Mutating a minibinder against a Synechococcus secreted protein

The target was a putative conserved secreted protein from an unclassified Synechococcus.

Target sequence: MGFLIFFGALLFSSPPAFADGFIYLKCENQMRLTSTEIKTGKIINDGEVKEETVYLKIDPPGNRFMSYKTSTDKKDYTWDEASIAGGVLSSSIAQANEALEVNGEIDVEFQPAGKLKSKVLAIAFGMISTEIDITGDCVNVAGSIFEKALKEPEN

Starting binder: MLENVKRARVRDDDGDETLYRVKNAALLDNKFGPDYIPLELEDVDDGDVPYLVVDADDPDVVLIR

Structure prediction before any mutation:
């Protein structure tokens, strides 16, 4: 019965895949966008699919994440709040101004890495209803990939 | 919210360009996919939808102040 030392050594010697306590994902996303004119139900945009690569930096104890998408080269990354339970990150999207009302949510499986799902409803000018459906497949990546994007943006 | 956008020039697949008068423009900032720009148009013909939703990085779309 001498394997208790063995379990203790395993727990101590099995560090996470990241040295800074964060989990990093690369997600290959597909977005479907459908827009209609509210008054008439006429279709403005009928579900063209666009692809996007998004990187996530997840801080599970901090209930927060950052994201970087390859289609824009933003240098100001900010933490977004999230709920974390059972290896899943959940966050709400809400924005309102005189031009847009945006409500939605995202769920990301990160432990283990798996699916990203997001649904958003946006109303523009009180006249355009846009439904956005995003699905993605995520894998763990080294933190150096995300941190390189923060330090050396291609633009 | 895109302020001071007055025109949008849109090039179709045949290379023909249409210049729209823009009443309102907004940026739909999408953290997990491409950004989009809903446009409310002025002076469109009866029966036409007076709105566009364009990809923010579409090289065939130019927003003009």
């Amino acid at each position: 019965m001498g394997f208790l030392i063995f379990f203790g050594a395993l727990l101590f010697s099995s560090p996470p895949a990241f040295a800074d306590g964060f989990i990093y994902l690369k997600c290959e996303n597909q977005m479907r966008l459908t827009s209609t004119e509210i008054k008439t139900g006429k279709i403005i945009n009928d579900g063209e699919v666009k692809e996007e690569t998004v990187y996530l930096k997840i801080d599970p104890p901090g209930n927060r994440f950052m994201s970087y998408k390859t289609s824009t080269d933003k240098k100001d990354y900010t933490w977004d709040e999230a709920s974390i339970a059972g290896g899943v990150l959940s966050s709400s999207i809400a924005q309102a101004n005189e031009a847009l009302e945006v409500n939605g949510e995202i769920d990301v499986e990160f432990q283990p890495a798996g699916k990203l799902k997001s649904k958003v409803l946006a109303i523009a000018f009180g006249m355009i209803s846009t439904e956005i459906d995003i699905t993605g497949d995520c894998v763990n990546v080294a933190g150096s990939i995300f941190e390189k994007a923060l330090k050396e943006p291609e633009n | 919210m895109l302020e001071n956008v007055k025109r949008a020039r849109v090039r179709d697949d045949d290379g023909d360009e249409t210049l729209y008068r823009v009443k309102n423009a907004a940026l739909l900032d999408n953290k997990f996919g491409p950004d989009y720009i809903p446009l409310e148009l002025e002076d469109v013909d009866d029966g036409d939808v007076p709105y566009l939703v364009v990809d923010a990085d579409d090289p065939d779309v130019v927003l003009i102040r």

All structures and binding changes here were computational predictions, with nothing measured at the bench.

Candidate 1. Mutating the binder's glycine 33 to threonine and proline 50 to isoleucine put predicted binding far below the template (the best design so far, here the starting one). Gly33 had hydrogen-bonded through its backbone to target Lys69, while Pro50 only grazed target Glu37. The candidate had no reliable docked structure. Branched threonine may not suit a loop shape that glycine allows, though either mutation could have been responsible.

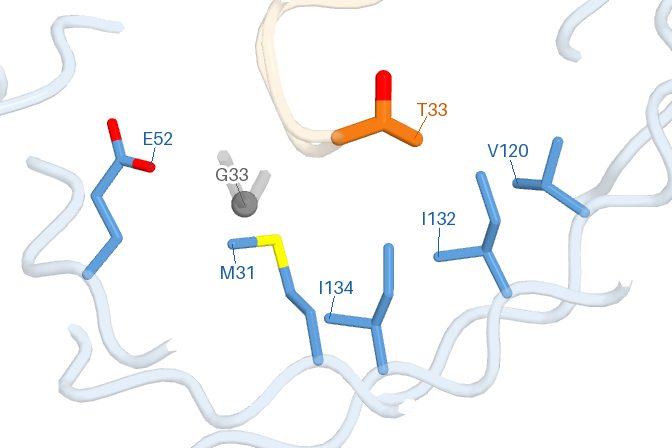
Glycine 33 to threonine near target Met31, Glu52 and Ile132, with the old side chain gray, the new one orange and target residues blue. Throughout, dashed lines are the polar contacts of just the one model drawn; only those that persist from model to model count as bonds in the text.

Candidate 2. With leucine 52 to histidine and aspartate 55 to glutamate, predicted affinity stayed about level. Strand position 52 only brushed target Ile44 and Ile128 with either side chain, and Glu55 kept the salt bridge to target Lys50. Binder Val49 and Tyr51 lost some packing, but the mutated positions did much the same jobs as before.

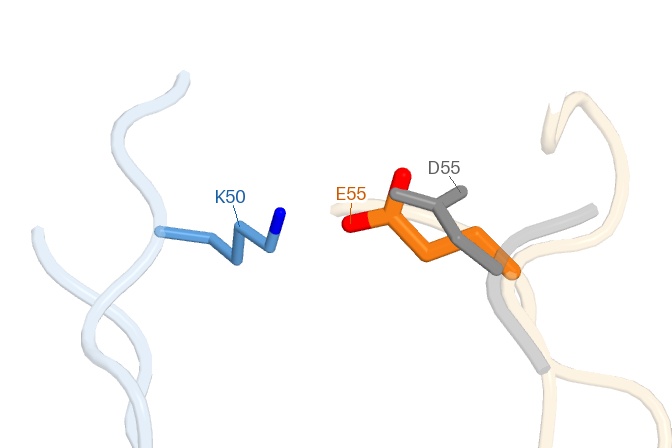
Aspartate 55 to glutamate beside target Lys50.

Candidate 3. My read on leucine 27 to methionine with phenylalanine 32 to aspartate was a predicted loss in affinity. Position 27 stayed marginal, just reaching target Leu100. Loop residue Asp32 kept the backbone hydrogen bond to target Asn29 but lost the ring's contacts with target Phe65 and Ile106. Putting a charge in that hydrophobic pocket seemed the likelier cause.

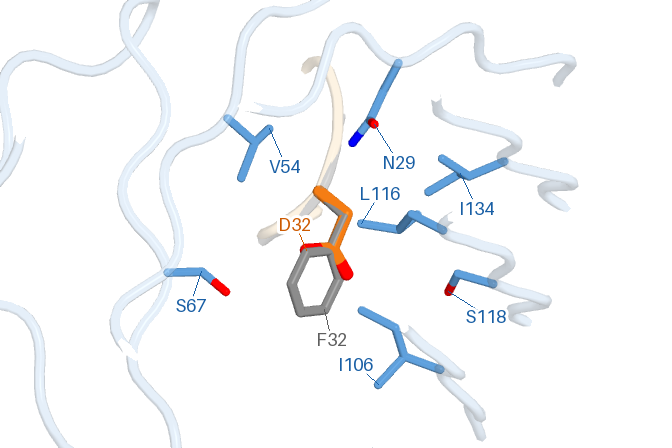
Phenylalanine 32 to aspartate among target Asn29, Val54, Ile106, Leu116 and Ile134.

Candidate 4. For asparagine 30 to glutamine plus valine 49 to glutamine, the computed verdict was strongly destabilizing for binding. Both sat in loops, Asn30 making a backbone hydrogen bond to target Lys69 and Val49 resting against target Glu37, Lys42 and Ile44. No dependable binding mode emerged, so I could not tell which of the longer, polar side chains was the problem.

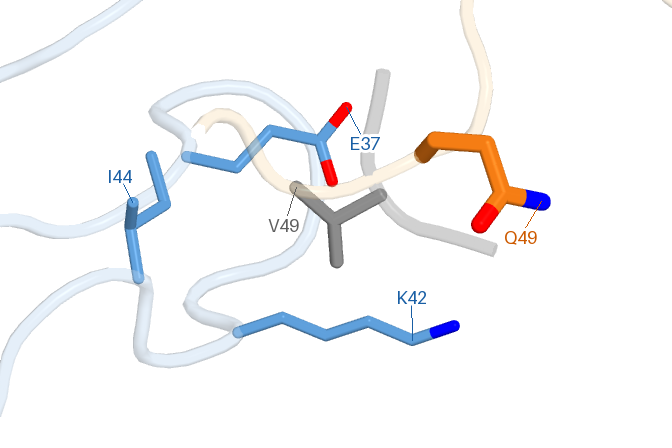
Valine 49 to glutamine, overlaid on the template's pose, with target Glu37, Lys42 and Ile44.

Candidate 5. The predictions placed alanine 25 to arginine with proline 34 to histidine far below the template. The binder docked differently. Arg25 made a backbone hydrogen bond to target Asn97, whereas alanine had skimmed target Phe125. His34 kept proline's contact with target Met31, lost target Lys50, and gained target Lys69 and a hydrogen bond to Glu52. The new bonds apparently did not make up for the altered fit.

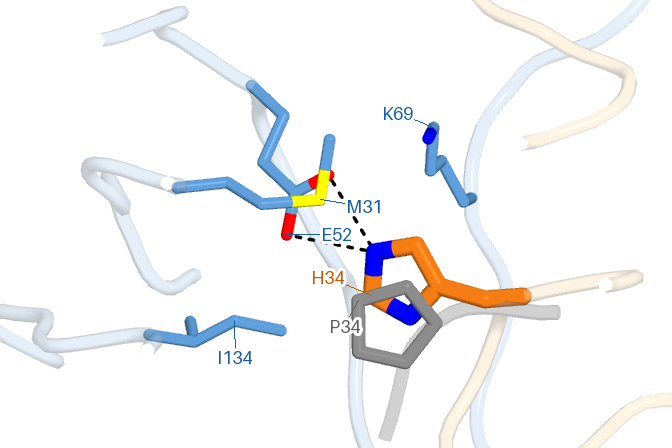
Proline 34 to histidine, the old binder overlaid on the new pose, with target Met31, Glu52, Lys69 and Ile134.

Candidate 6. For valine 53 to proline and aspartate 57 to leucine, modelled affinity fell. Val53 had lain against target Leu33, Ser35 and Ile44; proline kept Ile44 and gained Ile128 but lost the others. Loop position 57 stayed peripheral, and the packing of binder Leu28 and Tyr36 shifted. Proline lacks a backbone NH and may have distorted the strand at position 53.

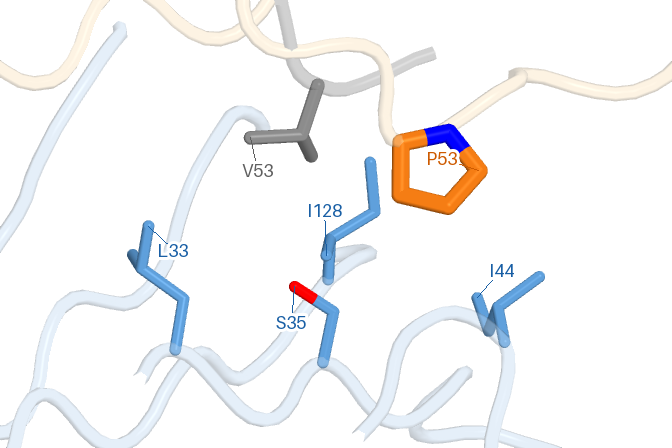
Valine 53 to proline with target Leu33, Ser35, Ile44 and Ile128.

Candidate 7. I read asparagine 24 to proline with proline 34 to leucine as a large predicted loss. Asn24 had sat on a strand against target Phe125, and Pro34 in a loop against target Met31 and Lys50. The candidate could not be placed on the target with confidence. A proline disrupting the strand was plausible, but so was a poor fit for leucine.

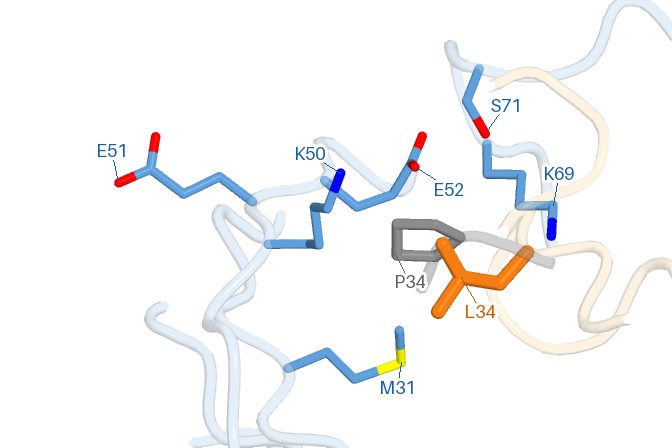
Proline 34 to leucine, overlaid on the template's pose, near target Met31, Lys50, Glu52 and Lys69.

Candidate 8. Methionine 1 to valine with lysine 31 to alanine came out neutral for predicted binding. Val1 still touched target Ala99 and added Glu98. Ala31 gave up the salt bridge to target Asp80, leaving only faint contacts, which suggested that this charge pair contributed little.

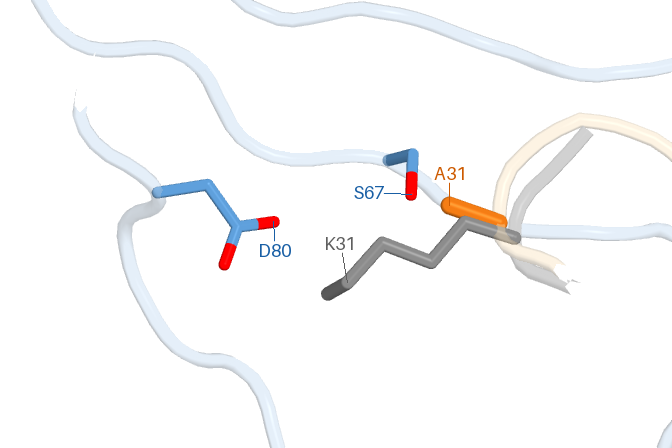
Lysine 31 to alanine with target Ser67 and Asp80.

Candidate 9. Phenylalanine 32 to methionine with proline 38 to phenylalanine ranked above the template in predicted binding. Met32 kept the bond to target Asn29 and the contacts with Phe65 and Ile106, and also reached target Leu56, Leu116, Ser118 and Ile134. On its strand, Pro38 had met only target Ala124; Phe38 added target Leu100, Phe125, Ile128 and Thr130. A flexible chain filling the pocket and a ring covering a hydrophobic patch could both have helped. This became the template.

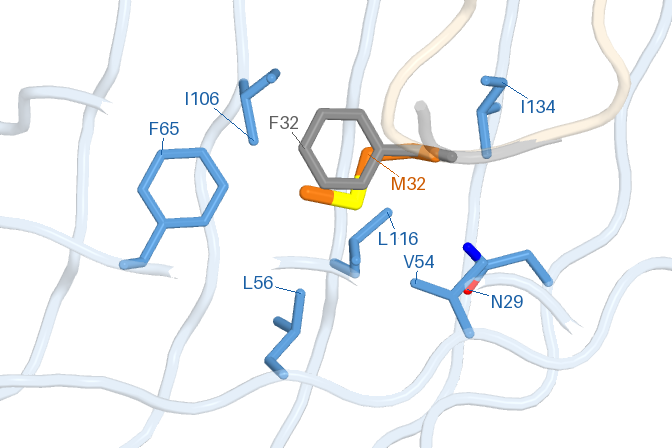
Phenylalanine 32 to methionine among target Asn29, Leu56, Phe65, Ile106, Leu116 and Ile134.

Candidate 10. With methionine 32 to phenylalanine and tyrosine 51 to leucine, expected affinity held about steady. Phe32 retained target Asn29, Phe65 and Ile106 and touched Ile93, but lost methionine's wider reach. Leu51 kept tyrosine's contacts with target Glu37, Ile44, Met127 and Ile128, dropping only Phe125. This hinted that Phe38 mattered in the preceding gain, although the mutation at 51 clouded the comparison.

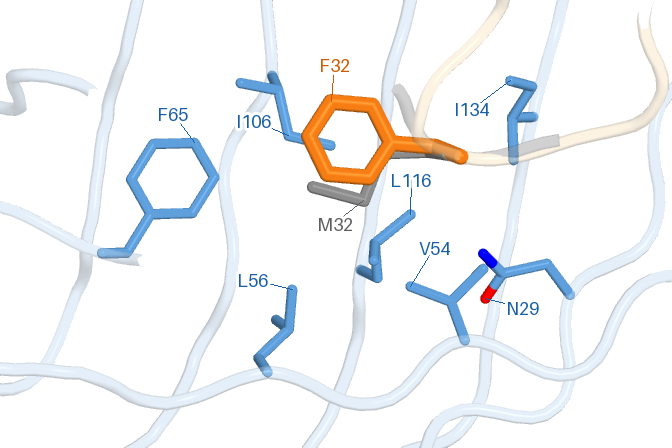
Methionine 32 to phenylalanine among target Asn29, Leu56, Phe65, Ile106 and Leu116.

Candidate 11. My take on proline 34 to lysine with glutamate 40 to phenylalanine was no real predicted difference. Lys34 kept proline's contacts in this template, target Met31 and Glu52, adding Lys50 and a salt bridge to Glu52. Phe40 leaned on target Phe125 as glutamate had. Neither the charge pair nor the extra ring brought an evident benefit, and Pro34 appeared replaceable.

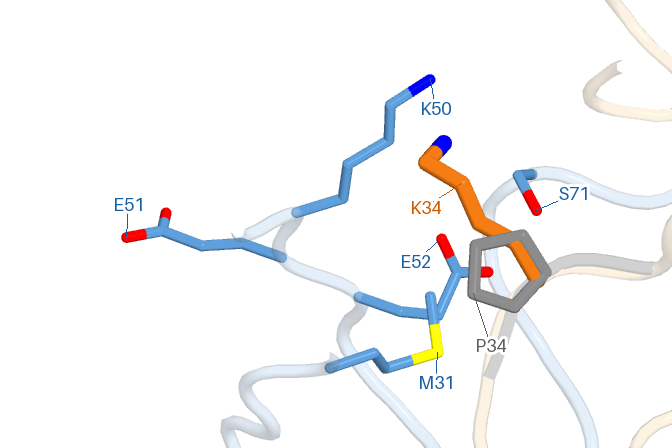
Proline 34 to lysine near target Met31, Lys50 and Glu52.

Candidate 12. The computed verdict on lysine 31 to methionine and proline 34 to aspartate was neutral. Met31 traded the salt bridge with target Asp80 for packing against Asp80 and Phe65 and a backbone hydrogen bond to target Ser67. Asp34 hydrogen-bonded to target Ser71 and, through the backbone, Glu52, but sat near Glu52's like charge. Gains and costs may have cancelled; either charge seemed tolerable at 34.

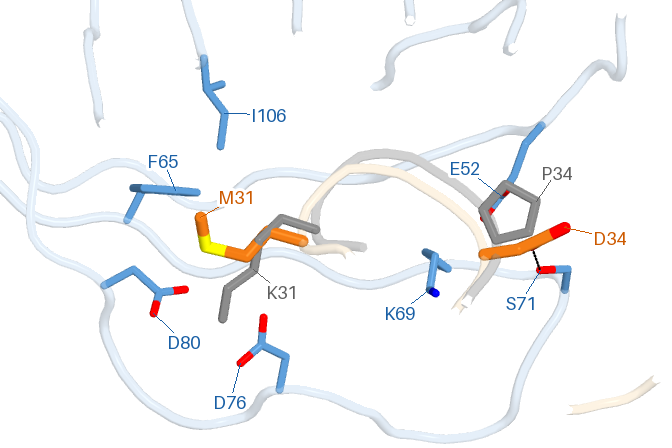
Lysine 31 to methionine and proline 34 to aspartate near target Glu52, Phe65, Ser71 and Asp80.

Candidate 13. Modelling put lysine 31 to asparagine with methionine 32 to isoleucine below the template. Asn31 replaced the salt bridge with hydrogen bonds to target Asp80 and Ser67. Ile32 kept target Asn29, Ile106 and Ile134 but lost Leu56, Phe65, Leu116 and Ser118. Since position 31 had tolerated other mutations, I suspected that the shorter, branched isoleucine filled the pocket poorly.

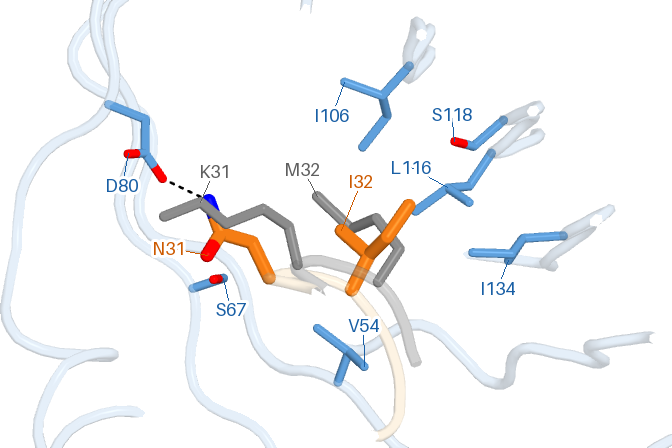
Methionine 32 to isoleucine and lysine 31 to asparagine near target Ser67, Asp80, Ile106 and Ile134.

Candidate 14. For asparagine 30 to lysine and methionine 32 to phenylalanine, predicted affinity dropped. Lys30 kept the backbone bond to target Lys69 and added contact with target Ile132. Phe32 held only target Ile106, losing even the bond to Asn29. Phenylalanine had been tolerated in candidate 10, so Lys30 may have unsettled the loop, alone or together with the ring.

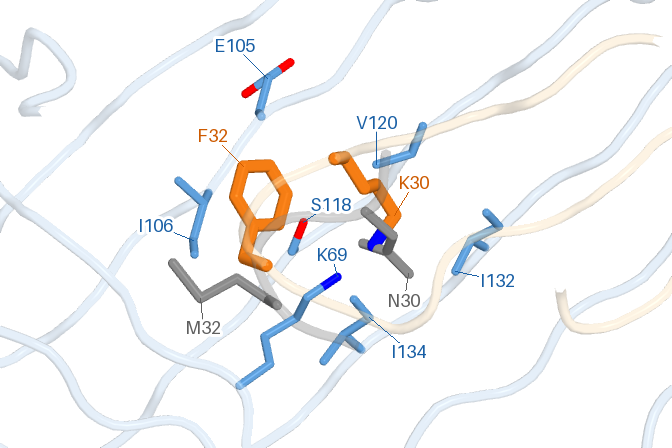
Methionine 32 to phenylalanine and asparagine 30 to lysine near target Lys69, Ile106 and Ile132.

Candidate 15. I read aspartate 29 to glutamate with aspartate 55 to proline as a predicted gain. Both salt bridges disappeared: loop residue Glu29 had no lasting contact where aspartate had paired with target Lys69, and Pro55 only grazed target Lys50. Elsewhere, binder Leu28 gained target Leu100, and binder Val53 gained target Ser35 and Ile128. The binder may have seated better, but the contacts at the mutated positions did not explain the gain. This became the template.

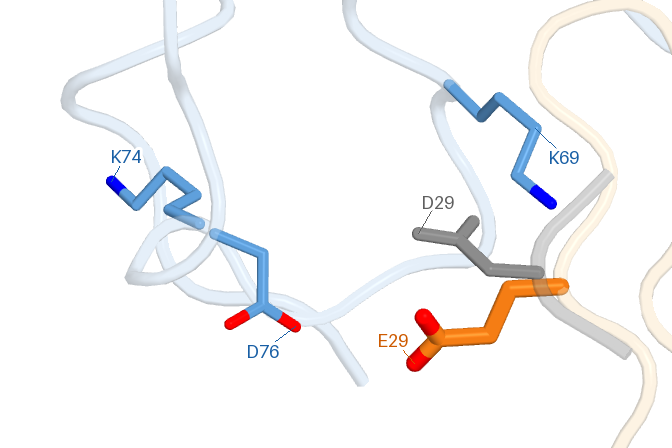
Aspartate 29 to glutamate with target Lys69, Lys74 and Asp76.

Candidate 16. Asparagine 24 to lysine with aspartate 48 to glutamate was judged neutral for predicted binding. Lys24 lay against target Phe125 as asparagine had, and loop position 48 stayed out of steady contact. With the interface so little changed, a level result made sense.

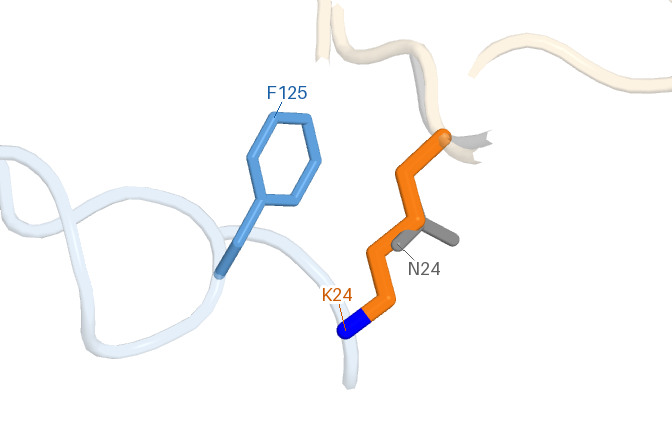
Asparagine 24 to lysine beside target Phe125.

The best design overall was candidate 15, with a confidently predicted interface. It carried phenylalanine 32 to methionine, proline 38 to phenylalanine, aspartate 29 to glutamate and aspartate 55 to proline.

Final binder: MLENVKRARVRDDDGDETLYRVKNAALLENKMGPDYIFLELEDVDDGDVPYLVVPADDPDVVLIR

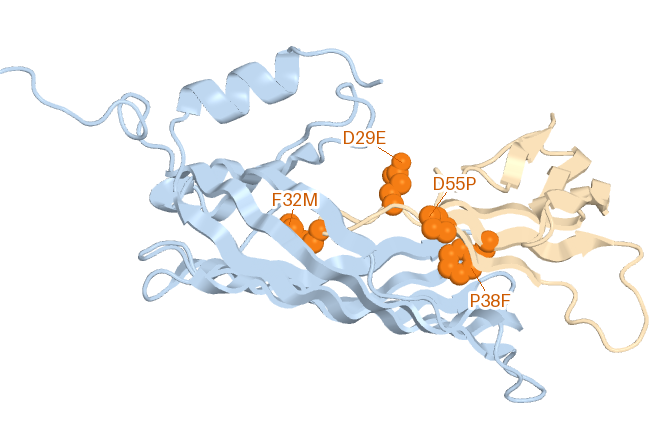
The final complex, with the target pale blue, the binder pale orange and side chains differing from the start as orange spheres.

For this target, the predictions favored hydrophobic coverage, though every mutation was tested in a pair, so individual credit remained an inference. Binder position 32 suited a large nonpolar side chain, methionine or sometimes phenylalanine, in the pocket around target Phe65 and Ile106. Phe38 covered the patch around target Leu100, Phe125 and Ile128, with binder Leu28 alongside. Tyrosine or leucine at 51 and valine at 53 covered target Ile44 and Ile128.

The best design also kept Asn30, Gly33 and Val49, and the backbone hydrogen bonds from its 30–33 loop to target Asn29 and Lys69. Salt bridges from binder positions 29, 31 and 55 looked dispensable. The predictions argued for avoiding aspartate or isoleucine at 32, longer side chains at 30, threonine at 33, glutamine at 49 and proline at 24 or 53. Position 34 accepted lysine or aspartate, while histidine and leucine there appeared only in pairs with much weaker predicted binding.